Q: How does a small helical binder cover a surface rich in methionine and leucine while accommodating the histidines and charged groups beside it? That is the problem posed by this mycothiol-dependent maleylpyruvate isomerase metal-binding domain-containing protein from Streptomyces.

The target sequence is: MSRFFKKRGPGRSYGRGMDTNPVKTYGIGELLEMARERALPVVAGIPDTALDGPTPCAEYDVKALFNHLLHVVVQFQRLAVKQDSDFSETPDRLAAGPEWRALFAEETDRLVEVWSAPGAEEGTTGAMNMPARLVGSMALLDLTVHVWDLARATGQEYPSADEAVVAELAAAVAELEPTARKMGVFGAPVPVAEDAPPFERLLADTGRDPHWTP

The starting minibinder, 64 residues long, is: MKLLLKDLSGLSFDERVYYYAKIFYLLYLLSIVFTGATKKQKKKVKKLAKKYYKIYKKIKKKKQ

The predicted pose of the binder on its target:
Amino acid sequence: MSRFFKKRGPGRSYGRGMDTNPVKTYGIGELLEMARERALPVVAGIPDTALDGPTPCAEYDVKALFNHLLHVVVQFQRLAVKQDSDFSETPDRLAAGPEWRALFAEETDRLVEVWSAPGAEEGTTGAMNMPARLVGSMALLDLTVHVWDLARATGQEYPSADEAVVAELAAAVAELEPTARKMGVFGAPVPVAEDAPPFERLLADTGRDPHWTP
Amino acid sequence: MKLLLKDLSGLSFDERVYYYAKIFYLLYLLSIVFTGATKKQKKKVKKLAKKYYKIYKKIKKKKQ
């Protein structure tokens, strides 16, 4: 954005017609909707018999990873309305009832709604006044990469994330990477081919082996 | 990126300490929501965030 500043004297932007196509900047809510569209079939396709299986996250089986992801989805709705999150515990929402697939669809729909509201991605949010758009990108990261984790763990295909989603996440990871890597936040780096597709590179940069199998 | 990048040259010492507290808290939140970090690494980031925030509070109290 930018740049609305943009303009000067005979500054007719059309005088440079070959680059007049605006760069599309997606709101966090739009990006979350794209990620949700990829997430819903994966979650719907998790069989009950797979809940105890391993995932790419060594300390999380399928059930634990799903409960974690759903708690992030719920807590980040609060951050969209400038409230604090609470990760002192992760409820076992699968134990609460059999409709956990529908619950995921409902809570991700609400996540999209609140992050699409005016003001949600602007300014700061949370206990330490964190940049709101970057906080929203954390939800997007989970709704993308942890859904990929669940698909791999349960023998489902995950089509590559939308290009706009990958671009946003790559930019967010790159901004965080020097300090996040030093602190181990993404885990050990995973090597990836120089010409790897952008989504595979994102997975590797966030500590995933793109070829992981149970 | 612009969201985290900030020219610190004009900030006082306690403002820089608060900025670092914010960065480490952001990384702690990320370490909780994304499952890449070990339990030990999560505790380390949390300790750093608390450490800088305590220093900031002490500096602010002495100036009052």

A: Each trial tests binder substitutions against the template, meaning the best design so far. All structures and outcomes are computed predictions, not laboratory measurements.

Q: Binder L5 grazes target E175, and I32, in the binder's first helix, rests on target F87. Would L5F with I32Y be a gain or a loss for binding?

A: A predicted loss. F5 meets the target's E175, L176 and T179, while Y32 keeps F87 and hydrogen-bonds to H68 and T90. These added contacts don't explain the decline.

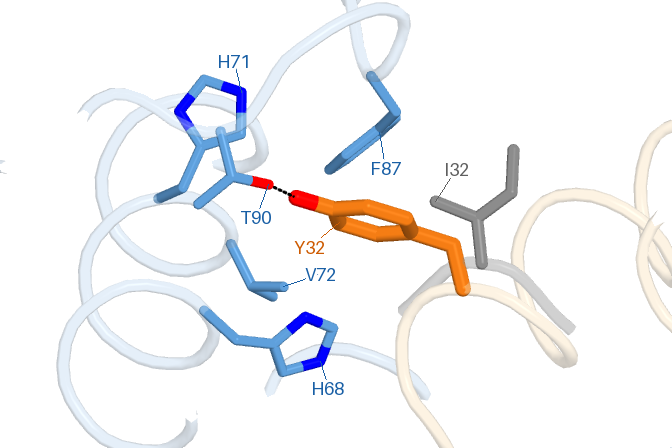
I32Y is shown near target H68, F87 and T90, with the old side chain gray, the new one orange and target residues blue. Throughout, dashed lines are the polar contacts of just the one model drawn; only those that persist from model to model count as bonds in the text.

Q: Binder M1 and A21 skim target E175 and M128 respectively, and K42 has no steady partner. Would an M1Y, A21W, K42I variant outcompete the template?

A: No, it is predicted to lose. Y1 and I42 stay unengaged, while W21 lies against target M128, N129 and M130. Its bulk may disturb that loop, since binder K22 loses its hydrogen bond there.

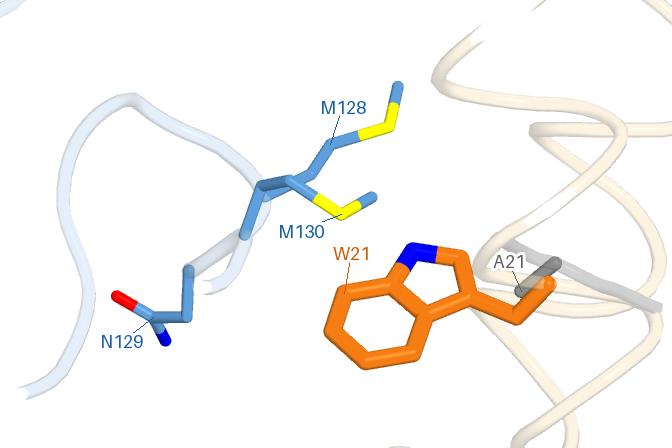
A21W is shown beside target M128, N129 and M130, with the old binder overlaid on the new pose.

Q: Binder L30 touches target M138, V185 and F186, and I32 still touches F87. Is binding impaired by L30F with I32Y?

A: Yes, in the prediction. F30 trades target V185 for L141 and L176, Y32 meets H68 and H146, and the binder shifts. A rigid ring may fit poorly at position 30, though its effect isn't isolated.

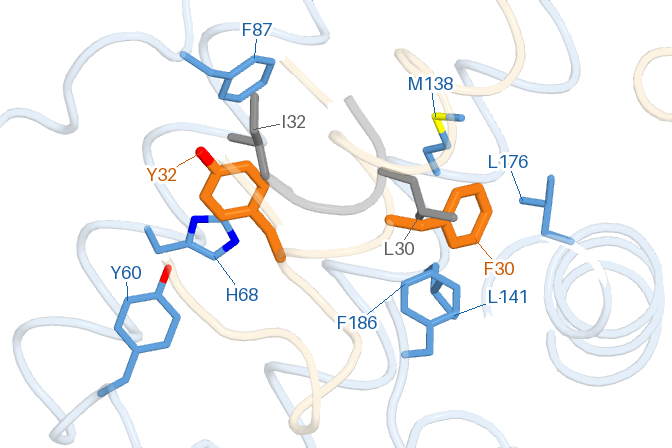
L30F and I32Y are shown among target H68, F87, M138, L141, L176 and F186.

Q: Binder Y25 covers target A127, M128 and M130. Would Y25E, again with I32Y, be a gain or a loss?

A: A computed loss. Y32 hydrogen-bonds to target H68 and T90, while E25 keeps the methionines but drops A127. A carboxylate probably suits those greasy neighbours less than a ring does.

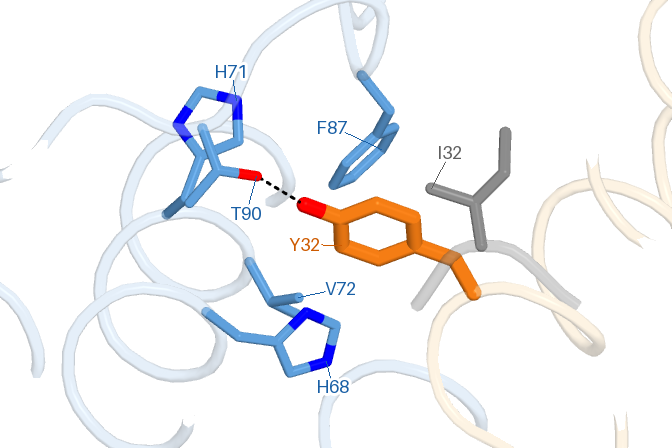
I32Y is shown with target H68, V72, F87 and T90.

Q: Binder L3 bonds through its backbone to target E175, and loop residue G36 brushes target G184 through G187. Would L3F with G36P outcompete the template?

A: No, it is expected to lose. F3 keeps the bond and adds target P131, while P36 makes only glancing contact. Proline may restrict a loop that needs glycine's freedom.

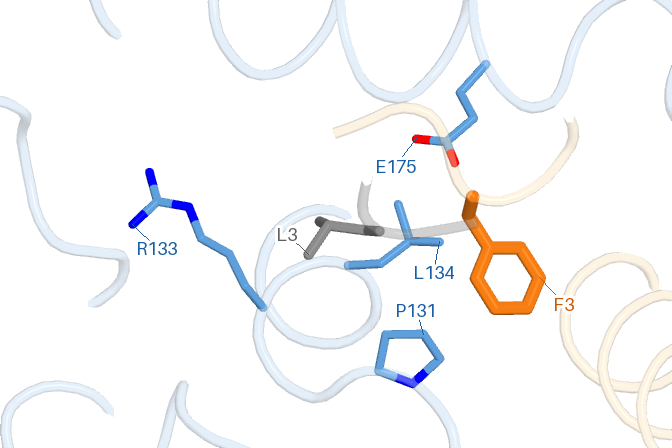
L3F is shown near target P131, L134 and E175.

Q: Binder L4 nestles against target L134, E175 and L176, and Y25 still covers A127, M128 and M130. Is binding impaired by L4I with Y25S?

A: Yes, modelled binding weakens. I4 touches target L176 and T179, giving up L134 and a backbone hydrogen bond to E175, and S25 misses A127. Both changes plausibly loosen the nonpolar fit.

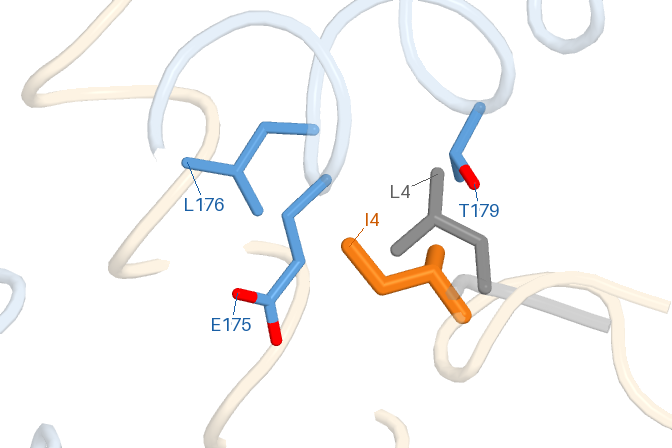
L4I is shown by target E175, L176 and T179, with the old binder overlaid on the new pose.

Q: Binder loop residue T35 sits among target C57, Y60, H68 and H146 and hydrogen-bonds to R208. Would T35W be a gain or a loss, combined with L3I by target E175 and L30M by M138?

A: A large predicted loss. I3 adds target P131 and M30 adds L176, but W35 finds no lasting contact. Tryptophan is probably too big for threonine's niche.

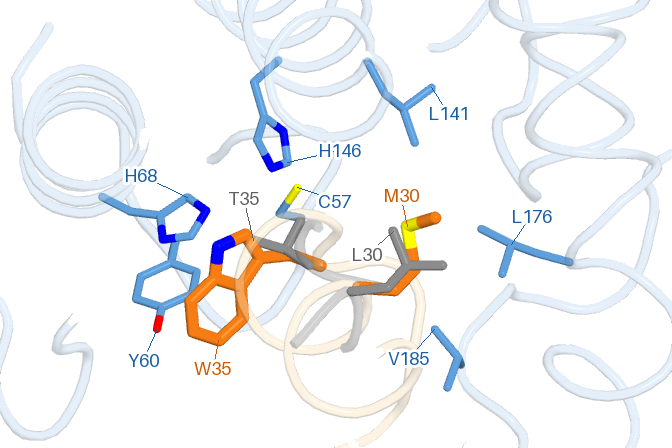
T35W and L30M are shown with target C57, Y60, H68, H146, L176 and V185.

Q: Binder I32 touches target F87, A37 shares a backbone hydrogen bond with target V185, and K42, in the second helix, is unpaired. Would an I32Y, A37Q, K42R variant outcompete the template?

A: Yes, it is predicted to, and it becomes the template. Y32 touches target H68 and F87, its backbone bonding to H68 and H146. Q37 hydrogen-bonds to the backbone of target M183, and R42 forms a salt bridge with target E59. Since I32Y also appears in losing variants, these longer polar side chains may make the difference, but no substitution is isolated.

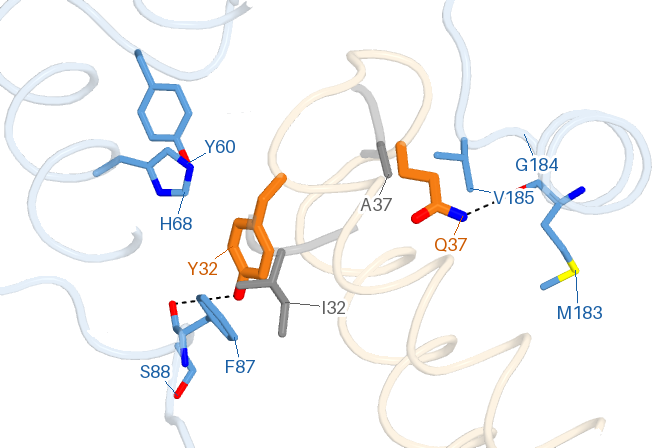
I32Y and A37Q are shown with target H68, F87, M183, G184 and V185.

Q: Now binder L5 is unengaged, S31 grazes target V185, and V33 contacts target L141, D142, V145 and R208. Is binding impaired by L5F, S31A and V33I?

A: Yes, severely, by prediction. F5 reaches target E175, A31 has no steady partner, and I33 adds target H146. The binder shifts, perhaps because position 33 has little spare room.

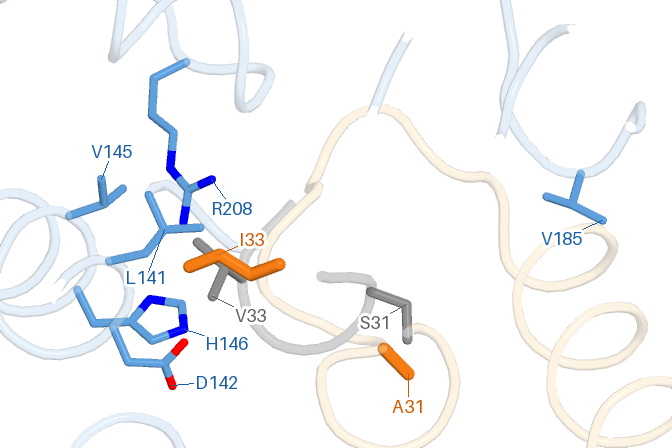
V33I and S31A are shown with target L141, D142, V145, H146 and V185.

Q: Binder L3 touches target L134, Y25 touches M128 and M130, and L29 touches F87 and M138. Would L3G, Y25E and L29D be a gain or a loss?

A: A large computed loss. The binder cannot be placed reliably, so its new contacts are unknown. Burying carboxylates against nonpolar side chains is a likely cost.

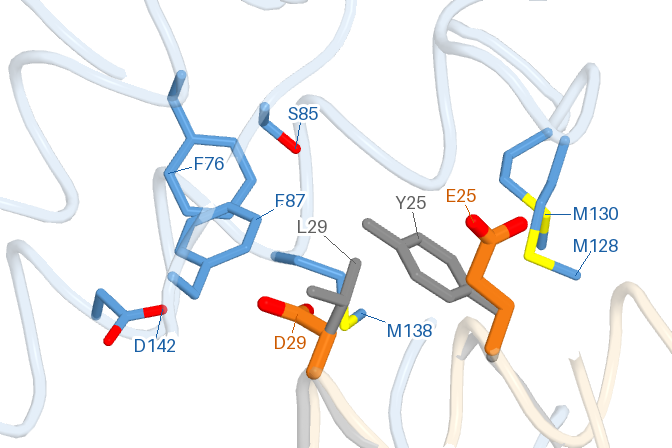
Y25E and L29D are shown near target F87, M128, M130 and M138, with the variant overlaid on the earlier design's pose.

Q: Binder L3 and L4 share target L134, L4 also meets E175 and L176, and R42 pairs with E59. Would an L3Q, L4S, R42A variant outcompete the template?

A: No, it is expected to lose. None of the new residues holds on to the target. Losing the nonpolar contacts, the salt bridge or both could account for that.

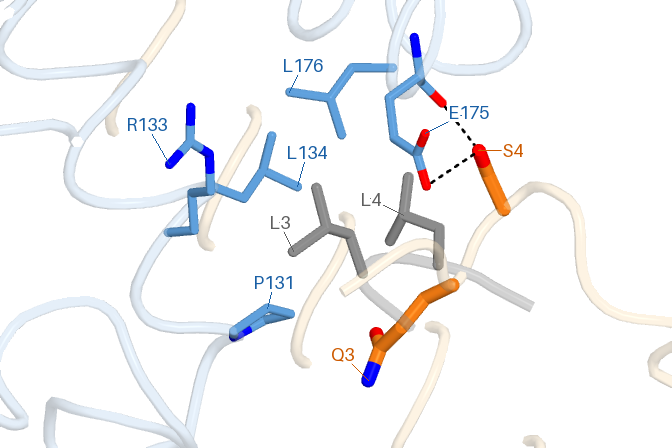
L4S and L3Q are shown near target L134, E175 and L176.

Q: Binder F24 lies on target M183, L29 on F87 and M138, and Y32 on H68 and F87. Is binding impaired by F24I, L29S and Y32W?

A: Yes, predicted binding falls sharply. I24 keeps target M183, S29 loses M138, and W32 lies against Y60, A64, L65 and H68 in a shifted pose. Thinner nonpolar cover and the loss of Y32's backbone hydrogen bonds may both contribute.

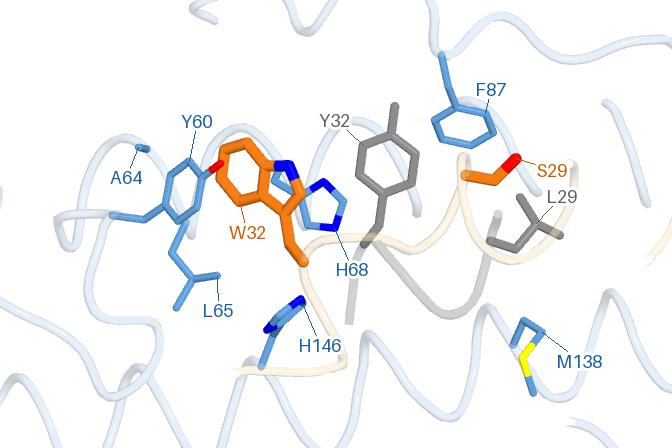
Y32W and L29S are shown with target Y60, A64, L65, H68, F87 and M138.

Q: Binder K2 has no steady partner, while L4 touches target L134, E175 and L176. Would K2N with L4V be a gain or a loss?

A: A modelled loss. N2 stays unengaged, and V4 merely skims target T179. Valine seems too short to reach leucine's patch.

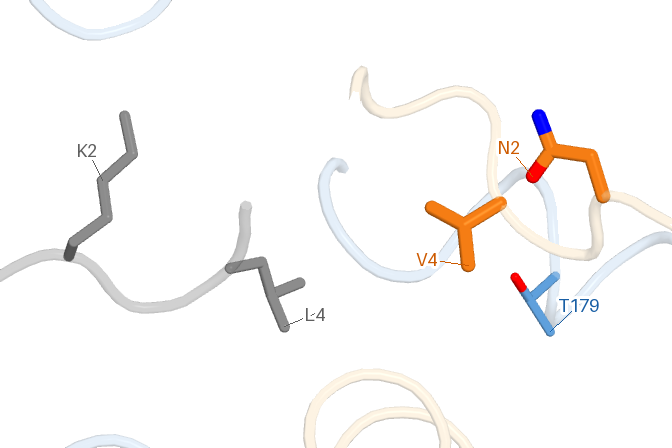
L4V and K2N are shown with target T179, with the old binder overlaid on the new pose.

Q: Binder L3 touches target L134, and L26, in the first helix, touches M130, L134 and L176. Would L3G with L26F outcompete the template?

A: Yes, it is expected to, and both substitutions carry forward. G3 has no steady contact, while F26 keeps leucine's partners and adds target P131, V135 and M138. The ring probably fills this hydrophobic hollow better, though glycine may also contribute.

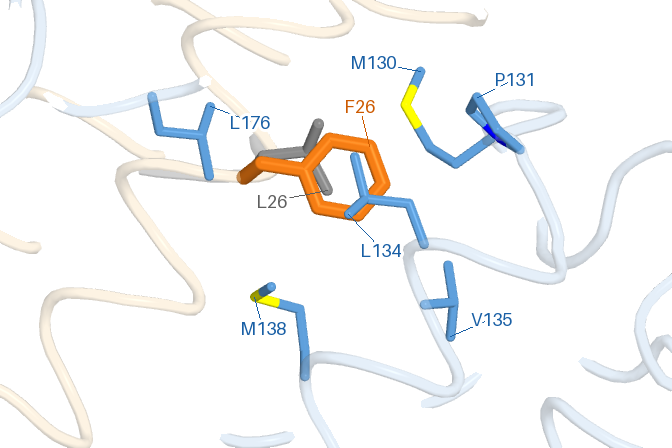
L26F is shown among target M130, P131, L134, V135, M138 and L176.

Q: Binder L4 holds target L134, E175 and L176, I23 touches T179, and T35 touches C57. Is binding impaired by L4V, I23L and T35P?

A: Yes, heavily, in the prediction. V4 disengages, L23 keeps target T179, and P35 keeps C57 while adding G207 and R208. The missing leucine and a stiffer loop are both plausible causes.

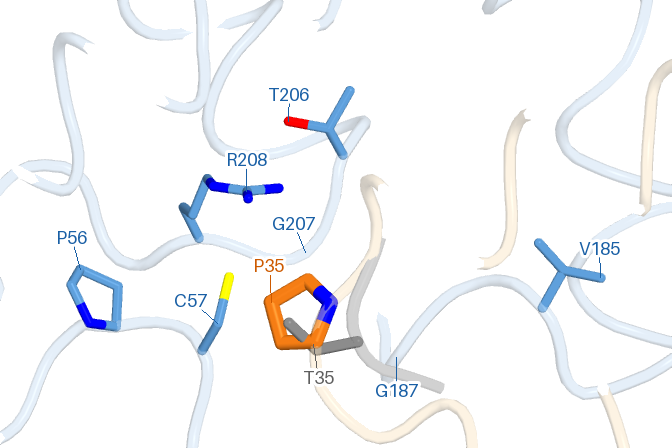
T35P is shown near target C57, G207 and R208.

Q: Binder L5 rests on target E175, and V45, in the second helix, brushes M183. Would L5F with V45A be a gain or a loss?

A: A large predicted loss. F5 moves to target T179 and A45 meets V185. Meanwhile binder Y18 loses its hydrogen bond to target N129, and K22 and F26 leave target P131. That loosening may matter, but it hardly explains so large a drop.

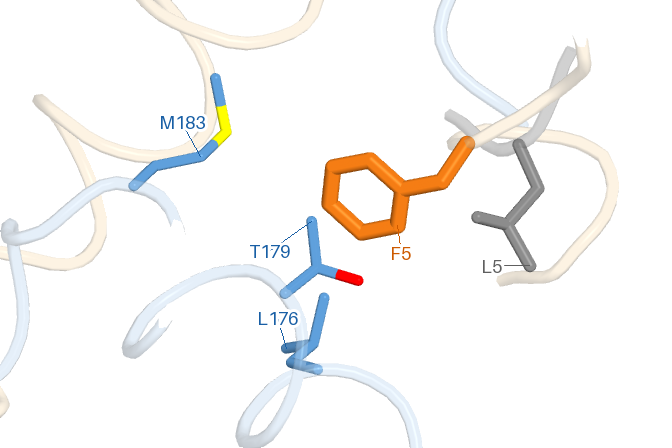
L5F is shown near target L176, T179 and M183, with the old binder overlaid on the new pose.

Q: Which design comes out best overall?

A: The one carrying L3G, L26F, I32Y, A37Q and K42R. It is predicted to bind far better than the start, with a confidently modelled interface.

Its sequence is: MKGLLKDLSGLSFDERVYYYAKIFYFLYLLSYVFTGQTKKQRKKVKKLAKKYYKIYKKIKKKKQ

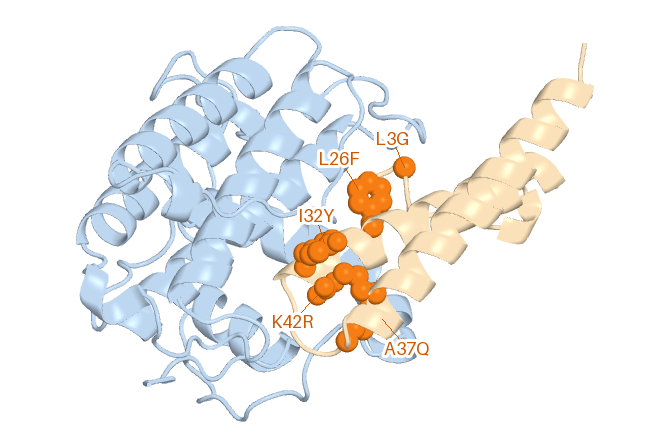
The final complex is shown with the target pale blue, the binder pale orange and side chains that differ from the start as orange spheres.

Q: What does this target want from a binder?

A: The predictions favor a hydrophobic helix face, with binder Y25, F26, L29 and L30 covering the target surface around F87, M130, M138 and L176. Leucine at binder position 4 extends that cover, and the unvaried L27 and F34 add more. Around this core they favor compact V33 and T35, a flexible G36, Y32 by the target's histidines, Q37 reaching its M183 backbone and R42 pairing with its E59.

Because substitutions come in groups, each preference is an inference. With that caution, the predictions argue against acidic or small polar residues at binder positions 25 and 29, replacing L4, phenylalanine at 5 or 30, tryptophan at 21, 32 or 35, and proline at 35 or 36.